Biochemist: The target is a bacterial BON domain-containing protein, and the sequence here may be just one domain of it. The binder is a 94-residue helical miniprotein. Here are the two starting sequences.
Target: MSQASARDHDRPRWYEIRVQGHLDPRWAPWFDGLSLTRDSDGTTTIHGLVPDQAALHGVLQRVRDVGLPLLAVARVEPDPPDGPTTDPR
Starting binder: SEEVRWQISELAANLVAEVAEGDLSEKEMKKLLRKFLKEARKMGLSPLEFVRQAKRLARPFLRHMKGRISSKTRKRVEGFISILEEVEKELEAQ
What does the site look like?

Structural biologist: On the target, it combines a helical patch holding Arg26, Trp27, Pro29 and Trp30 with a second helix carrying Arg62, Asp65 and Val66. Loops around Gly21 to Asp24 and Gly67 to Pro69 border it, with Asp32 at one edge. It therefore offers broad aromatic surfaces, charges of both signs and exposed backbone. The binder covers it with helices 1 and 3. Structures and outcomes alike are computed; no experiment has tested any of them. I call the best-ranked design so far the reference, and each variant is compared with it.

Biochemist: The first variant has arginine in place of Gln53, on binder helix 3. What does the glutamine do?

Structural biologist: Its side chain hydrogen-bonds to the backbone of the target's Val66. With arginine, the variant is about as likely to bind, by the model, so the reference stays. Arg53 only grazes the target's Gly67, and the binder's Leu57 and Met65 lose their contact with Trp30. The contacts alone would suggest a loss, so they don't explain the even result.

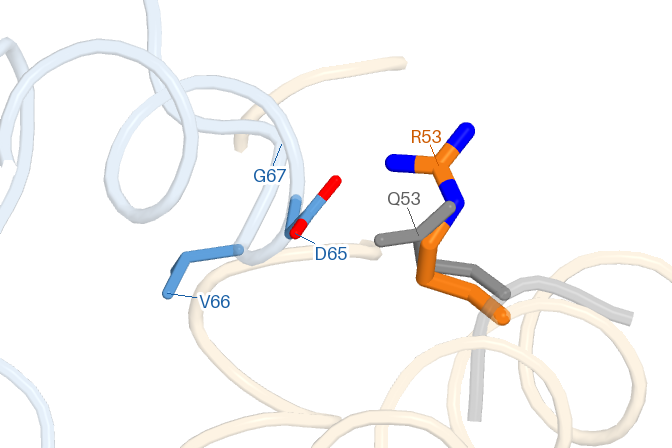
Arginine in place of Gln53, with the old side chain in gray, the new one in orange and the target's Asp65, Val66 and Gly67 in blue. Dashes in these pictures mark polar contacts in a single prediction; the discussion ignores those that don't recur across predictions.

Biochemist: Next, leucine in place of Arg68, in a binder loop. That arginine hydrogen-bonds to the backbone of the target's Pro29 and forms a salt bridge with its Asp32.

Structural biologist: There is no clear change in predicted binding, and the reference is kept. Leu68 has no steady contact with the target, while the binder's Ala17 gains one with Trp27. Leucine cannot replace a salt bridge, so that bridge probably contributes little here, perhaps because it sits at the edge of the site.

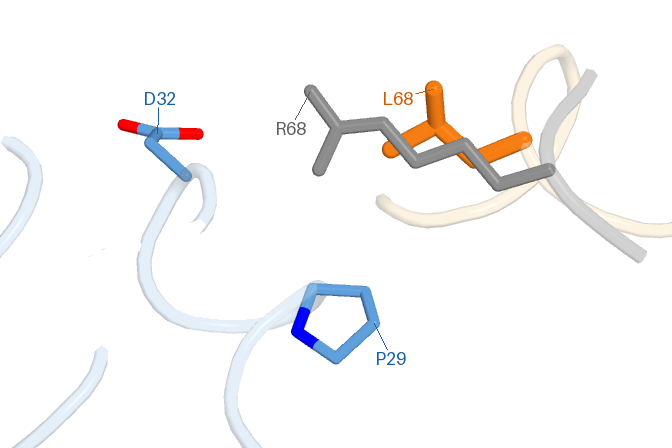
Leucine in place of Arg68, shown with the target's Pro29 and Asp32.

Biochemist: Now helix 1: lysine in place of Ser9. The serine's side chain hydrogen-bonds to the backbone of the target's Gly67 and also rests against that glycine.

Structural biologist: The model rates this variant level with the reference, which is not replaced. Lys9 still lies against Gly67 but loses the hydrogen bond, and the binder's Gln53 loses its own bond to Val66. Ala17 gains contact with the target's Trp27, which may offset some of that.

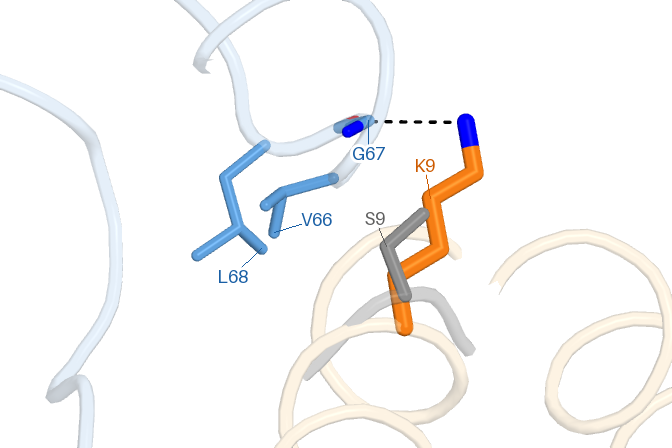
Lysine in place of Ser9, shown with the target's Val66, Gly67 and Leu68.

Biochemist: Phenylalanine in place of Ala13 comes next. This small helix 1 residue sits against the target's Trp27. Would an aromatic ring do more there?

Structural biologist: This variant is less likely to bind, by the model, and isn't carried forward. Phe13 does reach more of the target, touching Leu23, Trp27 and Val66, and Ala17 also meets Trp27. But the binder's Leu57 loses its contact with Trp27, so the bulky ring may be crowding out a neighbor.

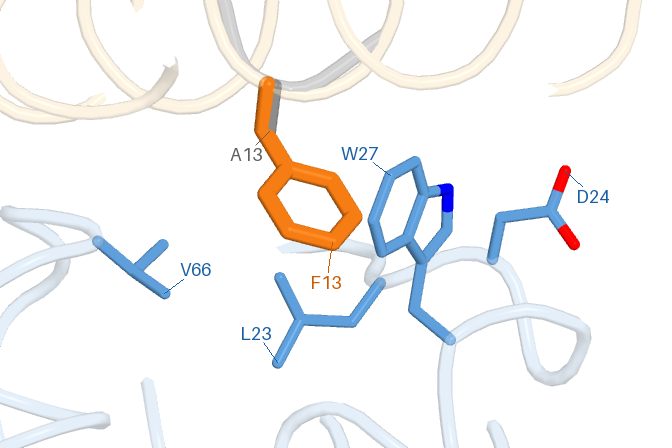
Phenylalanine in place of Ala13, shown with the target's Leu23, Asp24, Trp27 and Val66.

Biochemist: Then serine in place of Glu18, also on helix 1. The glutamate is only marginally in contact with the target's Arg26.

Structural biologist: Predicted binding is essentially unchanged, so the reference stands. Ser18 is just as marginal against Arg26. The glutamate has the right charge for an arginine, but with so little contact in this pose, losing it probably costs little.

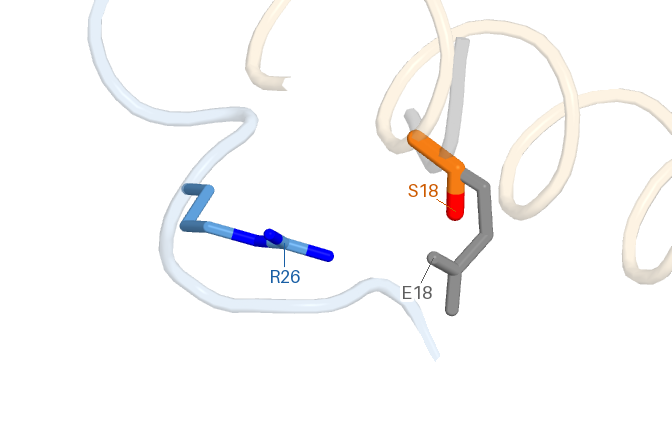
Serine in place of Glu18, shown with the target's Arg26.

Biochemist: On helix 3, glycine in place of Leu57. The leucine lies against the target's Trp27, Trp30 and Val66.

Structural biologist: The variant is predicted to bind worse, and the reference remains. Gly57 has only a slight contact with the target's Asp65. Without a side chain, it cannot fill the greasy space between the two tryptophans and the valine, which is the likely reason.

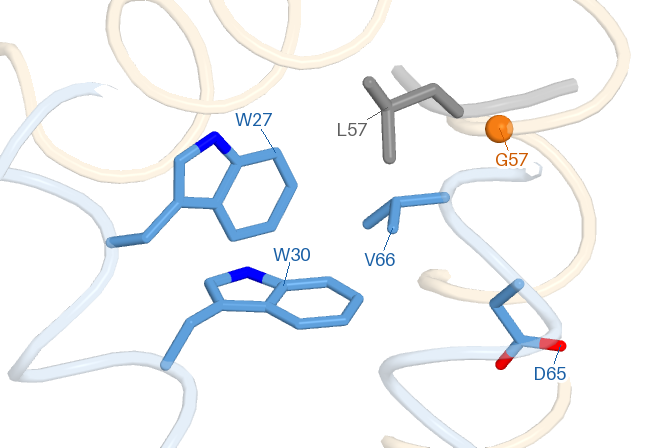
Glycine in place of Leu57, shown with the target's Trp27, Trp30, Asp65 and Val66.

Biochemist: The next variant has two changes on helix 1: arginine in place of Trp6 and serine in place of Ala13. Trp6 covers the target's Gln20, Gly21, Leu68 and Pro69, while Ala13 sits against Trp27.

Structural biologist: Together they make a design that is more likely to bind, by the model, and it becomes the new reference. Arg6 keeps contact with Gln20 and Pro69 only, Ser13 stays against Trp27, and Ala17 now touches Trp27 too. The contact pattern doesn't account for the gain, and no variant separates the two changes, so neither can be credited alone.

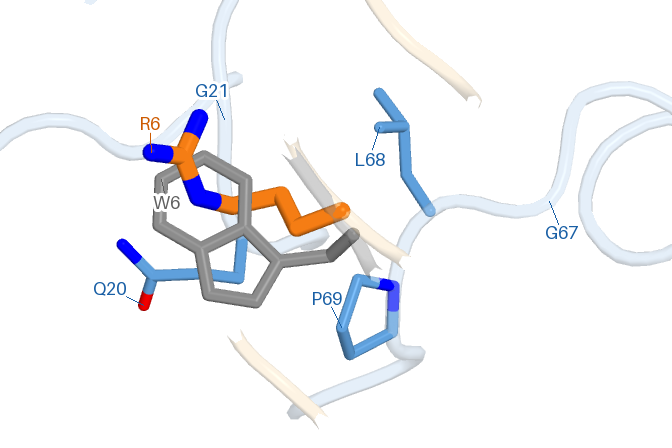
The variant with arginine in place of Trp6, a close-up with the target's Gln20, Gly21, Gly67, Leu68 and Pro69.

Biochemist: Starting from that reference, another pair: threonine in place of Val16 and serine in place of Ala17. Both old residues lie against the target's Trp27.

Structural biologist: Predicted binding gets worse, so both changes are dropped. Thr16 still touches Trp27, but Ser17 leaves it and hydrogen-bonds to the target's Arg26 instead. The pair makes the surface facing a large aromatic ring more polar, a plausible cause, though the two effects can't be separated.

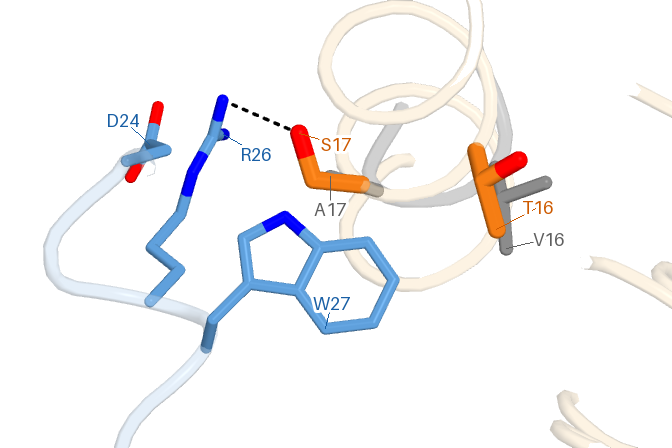
Threonine in place of Val16 and serine in place of Ala17, shown with the target's Asp24, Arg26 and Trp27.

Biochemist: Lysine in place of Ser9 returns, now alongside Arg6 and Ser13. The serine still bonds to the Gly67 backbone and rests against that residue.

Structural biologist: This time the variant is much less likely to bind, by the model, and the reference is retained. The model can't place the complex with confidence, so there are no new contacts to interpret. The same change was neutral in the starting design, so the background matters. One possibility is that Lys9 adds positive charge close to Arg6, about one helical turn away.

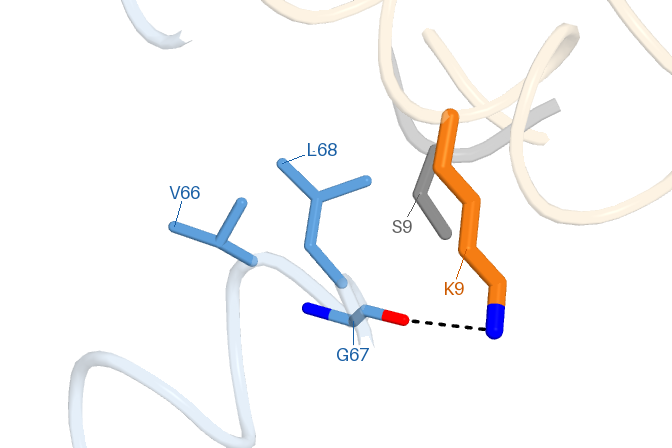
Lysine in place of Ser9 in the design carrying Arg6 and Ser13, shown with the target's Val66, Gly67 and Leu68.

Biochemist: Next door, alanine in place of Glu10. The glutamate touches the target's Gly21, and its side chain hydrogen-bonds to the backbone of His22.

Structural biologist: A large drop in predicted binding follows, and the glutamate stays. Ala10 makes only faint contact with the target's His22 and Leu68. Alanine's short, nonpolar side chain cannot make the lost hydrogen bond, which probably matters in this loop.

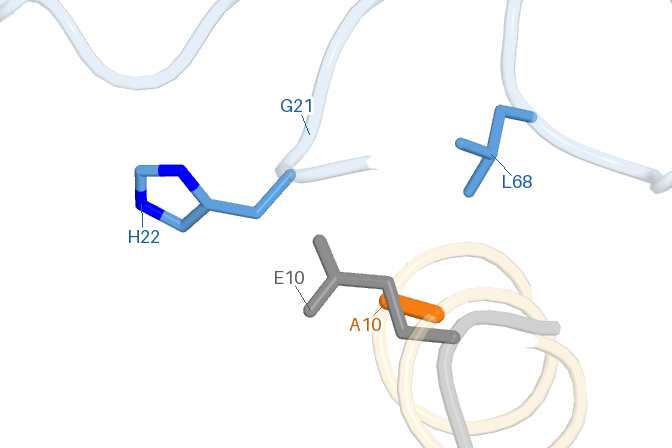
Alanine in place of Glu10, shown with the target's Gly21, His22 and Leu68.

Biochemist: Now both neighbors change: asparagine in place of Ser9 and glycine in place of Glu10. That puts the bonds to the Gly67 and His22 backbones at stake together.

Structural biologist: The pair is predicted to bind far worse than the reference, which is unchanged. No reliable placement comes out, so the new contacts can't be described. Glycine has no side chain to replace the glutamate's bond, and alanine at position 10 was already very damaging. How much the asparagine adds is unknown.

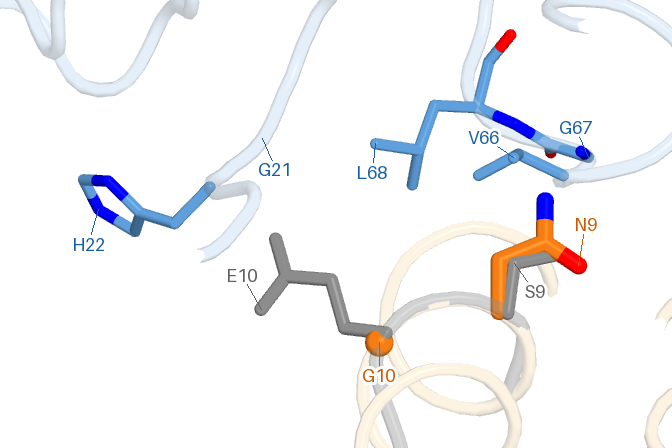
Asparagine in place of Ser9 and glycine in place of Glu10, laid onto the earlier design's pose, with the target's Gly21, His22, Val66, Gly67 and Leu68.

Biochemist: Back on helix 3, tryptophan in place of His64. In the current reference, the histidine lies against the target's Trp30 and Arg62, and hydrogen-bonds to the Trp30 backbone, Asp32 and Arg62.

Structural biologist: By the model, this variant is less likely to bind, and the histidine is kept. Trp64 turns to Arg62 and Asp65, with a hydrogen bond to Asp65, and gives up Trp30 and Asp32. The larger side chain probably can't fit the histidine's place among those partners.

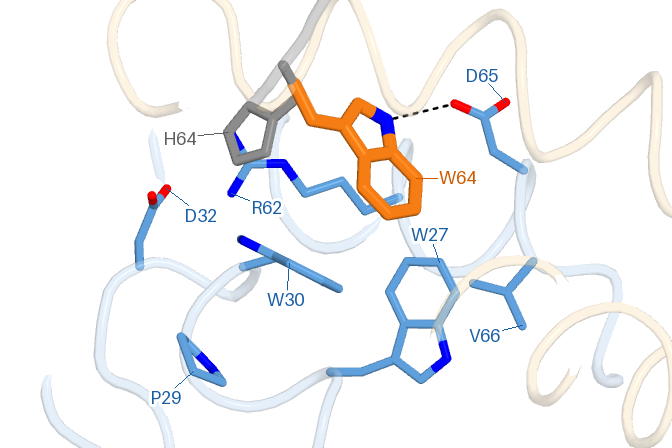
Tryptophan in place of His64, shown with the target's Trp27, Pro29, Trp30, Asp32, Arg62, Asp65 and Val66.

Biochemist: What about glutamine in place of His64? It is polar and nearer in size to the histidine, whose contacts are the same as before.

Structural biologist: It also comes out as a weaker binder in the prediction, so the reference holds. Gln64 keeps contact with Trp30 and a hydrogen bond to Arg62, but loses the bonds to the Trp30 backbone and Asp32. Polarity alone seems insufficient; the histidine's fuller set of contacts may be what counts.

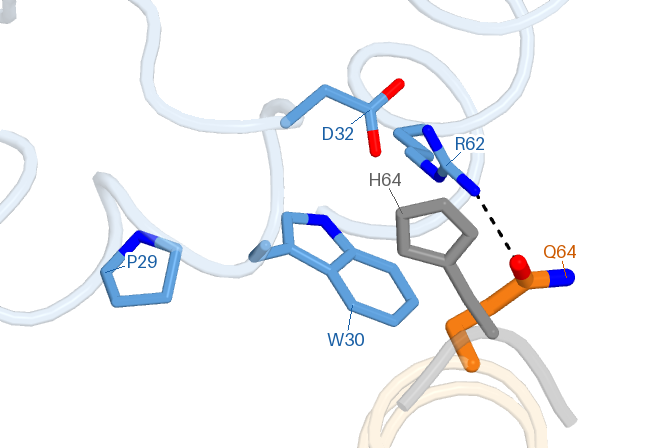
Glutamine in place of His64, shown with the target's Pro29, Trp30, Asp32 and Arg62.

Biochemist: Glutamine in place of Ala17 is next, on helix 1. The alanine sits against the target's Trp27.

Structural biologist: The model sees little difference, and the reference is not replaced. Gln17 still lies against Trp27, adds contact with Arg26 and hydrogen-bonds to the Arg26 backbone. Keeping the tryptophan contact may be why this polar residue is tolerated, though the added bond brings no visible benefit.

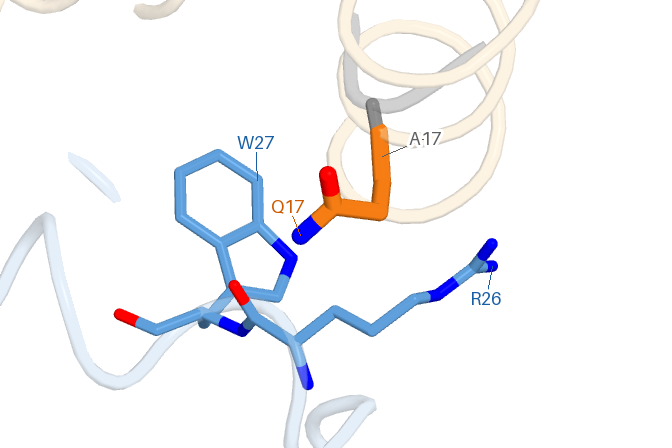
Glutamine in place of Ala17, shown with the target's Arg26 and Trp27.

Biochemist: Position 9 again, with glutamine in place of the serine that bonds to the target's Gly67 backbone.

Structural biologist: The variant is far less likely to bind, by the model, and Ser9 stays. Its pose is too uncertain to read contacts from. Glutamine can hydrogen-bond as well, so the likelier problem is its greater length where the serine sits close to the glycine.

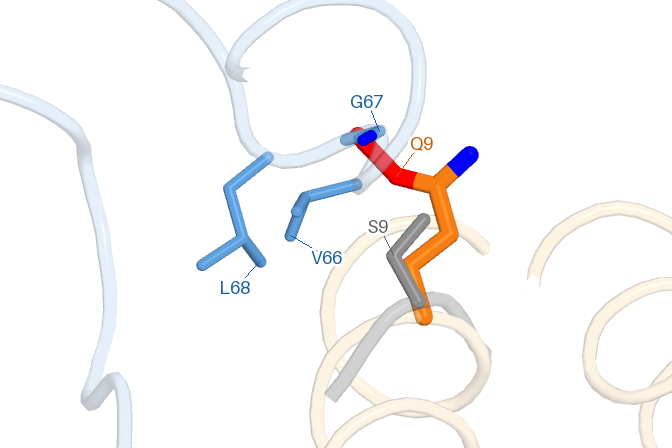
Glutamine in place of Ser9, shown with the target's Val66, Gly67 and Leu68.

Biochemist: And leucine in place of Ser9, which trades the same hydrogen bond for a greasy side chain?

Structural biologist: That too is predicted to bind much worse, leaving the reference as it was. Leu9 touches the target's Gly67 and Leu68, and the binder's Arg56 gains bonds to the Asp65 and Val66 backbones. Meanwhile Gln53 loses its bond to Val66, Pro60 its contact with Asp65, and His64 its bond to Arg62. Leucine is bulkier and can't hydrogen-bond through its side chain, so it may both lose the serine's bond and shift the helices.

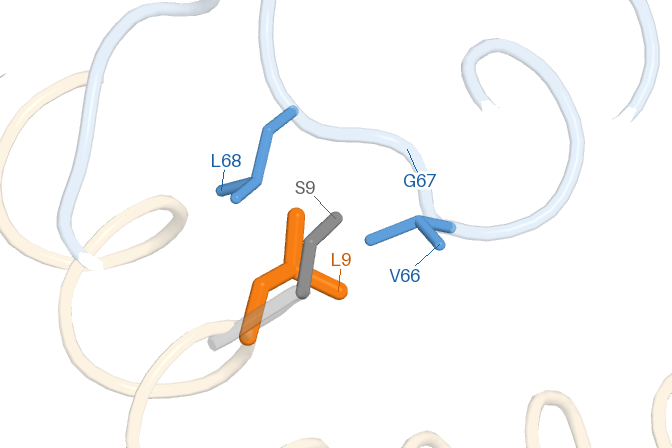
Leucine in place of Ser9, shown with the target's Val66, Gly67 and Leu68.

Biochemist: Arginine in place of Leu57 now. In this reference, the leucine rests against the target's Trp27, Asp65 and Val66.

Structural biologist: Predicted binding falls sharply, and the leucine is retained. The model gives no dependable pose. Asp65 could in principle attract an arginine, but a charged side chain is a poor replacement for leucine beside Trp27 and Val66, which is the probable difficulty.

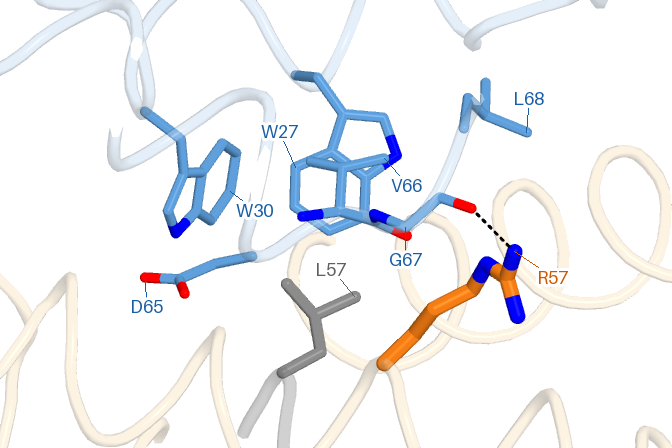
Arginine in place of Leu57, shown with the target's Trp27, Trp30, Asp65, Val66, Gly67 and Leu68.

Biochemist: At the far end of helix 1, threonine in place of Glu21. The glutamate lies against the target's Arg26, and its charge looks suitable.

Structural biologist: Even so, the threonine variant is more likely to bind, by the model, and becomes the reference. Thr21 keeps the contact with Arg26 and adds a hydrogen bond to it. That bond may help, since the glutamate showed contact but no salt bridge.

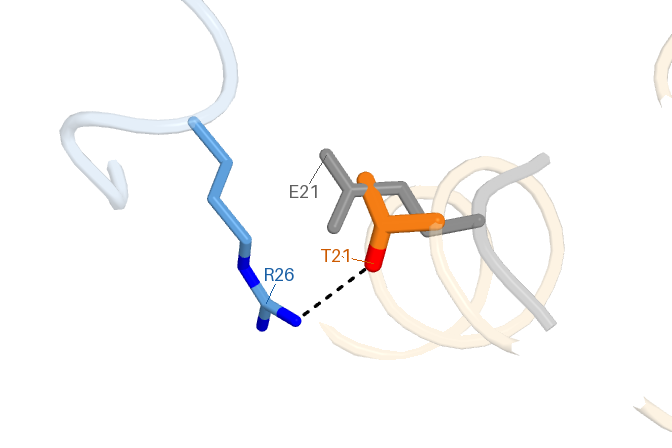
Threonine in place of Glu21, shown with the target's Arg26.

Biochemist: With Thr21 in place, consider alanine in place of Pro60, on helix 3. The proline touches the target's Trp30 and Asp65.

Structural biologist: This variant is predicted to bind better and takes over as the reference. Ala60 keeps Asp65 but gives up Trp30, so added contact isn't the explanation. Alanine suits a helix better than proline, which lacks a backbone NH for helical hydrogen bonding, so the gain may come from a better-formed helix.

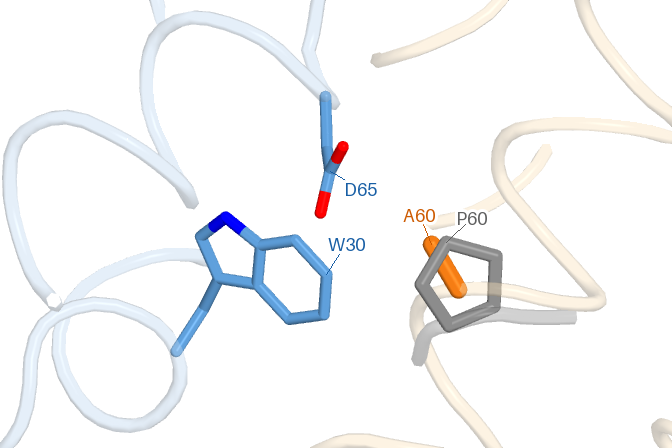
Alanine in place of Pro60, shown with the target's Trp30 and Asp65.

Biochemist: So which design ends up on top?

Structural biologist: That last variant, carrying Arg6, Ser13, Thr21 and Ala60. The model rates it far more likely to bind than the starting design, with a confident predicted interface.
Final binder: SEEVRRQISELASNLVAEVATGDLSEKEMKKLLRKFLKEARKMGLSPLEFVRQAKRLARAFLRHMKGRISSKTRKRVEGFISILEEVEKELEAQ

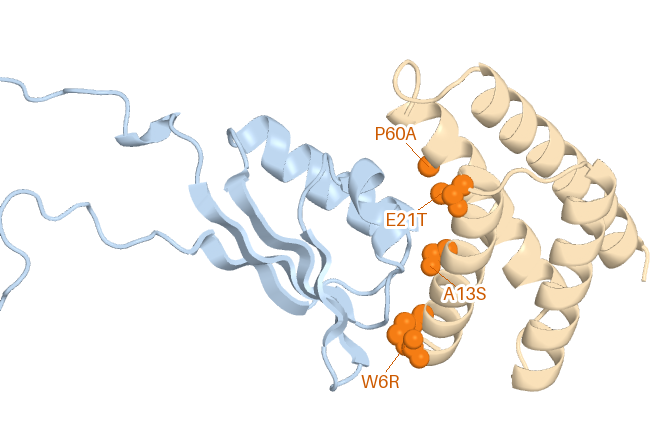
The whole final complex, with the target in pale blue, the binder in pale orange and the side chains that differ from the start as orange spheres.

Biochemist: What, then, does this target want from a binder?

Structural biologist: The predictions favor small, well-placed groups on helix 1 and a greasy anchor on helix 3. Position 9 wants serine, bonding to the target's Gly67 backbone: lysine was neutral in the starting design, but every replacement tried after Arg6 and Ser13 arrived did badly. Position 10 wants glutamate, for the His22 backbone.

Around the target's Trp27, keep position 13 small, since phenylalanine did worse there. Serine works at 13, though its share of the gain with Arg6 is unknown. Position 17 accepts alanine or glutamine, but avoid the Thr16 and Ser17 pair. Position 57 needs a greasy side chain such as leucine, neither missing nor charged.

Histidine is the best of the three residues tried at 64, where it meets Trp30 and Arg62. Threonine is favored over glutamate at 21, facing Arg26, and alanine over proline at 60. Positions 18, 53 and 68 look more forgiving, although each had only one replacement, tested in the starting design. Above all, avoid judging a change by how much it touches: Phe13 reached more of the target and fared worse, while Ala60 reached less and fared better.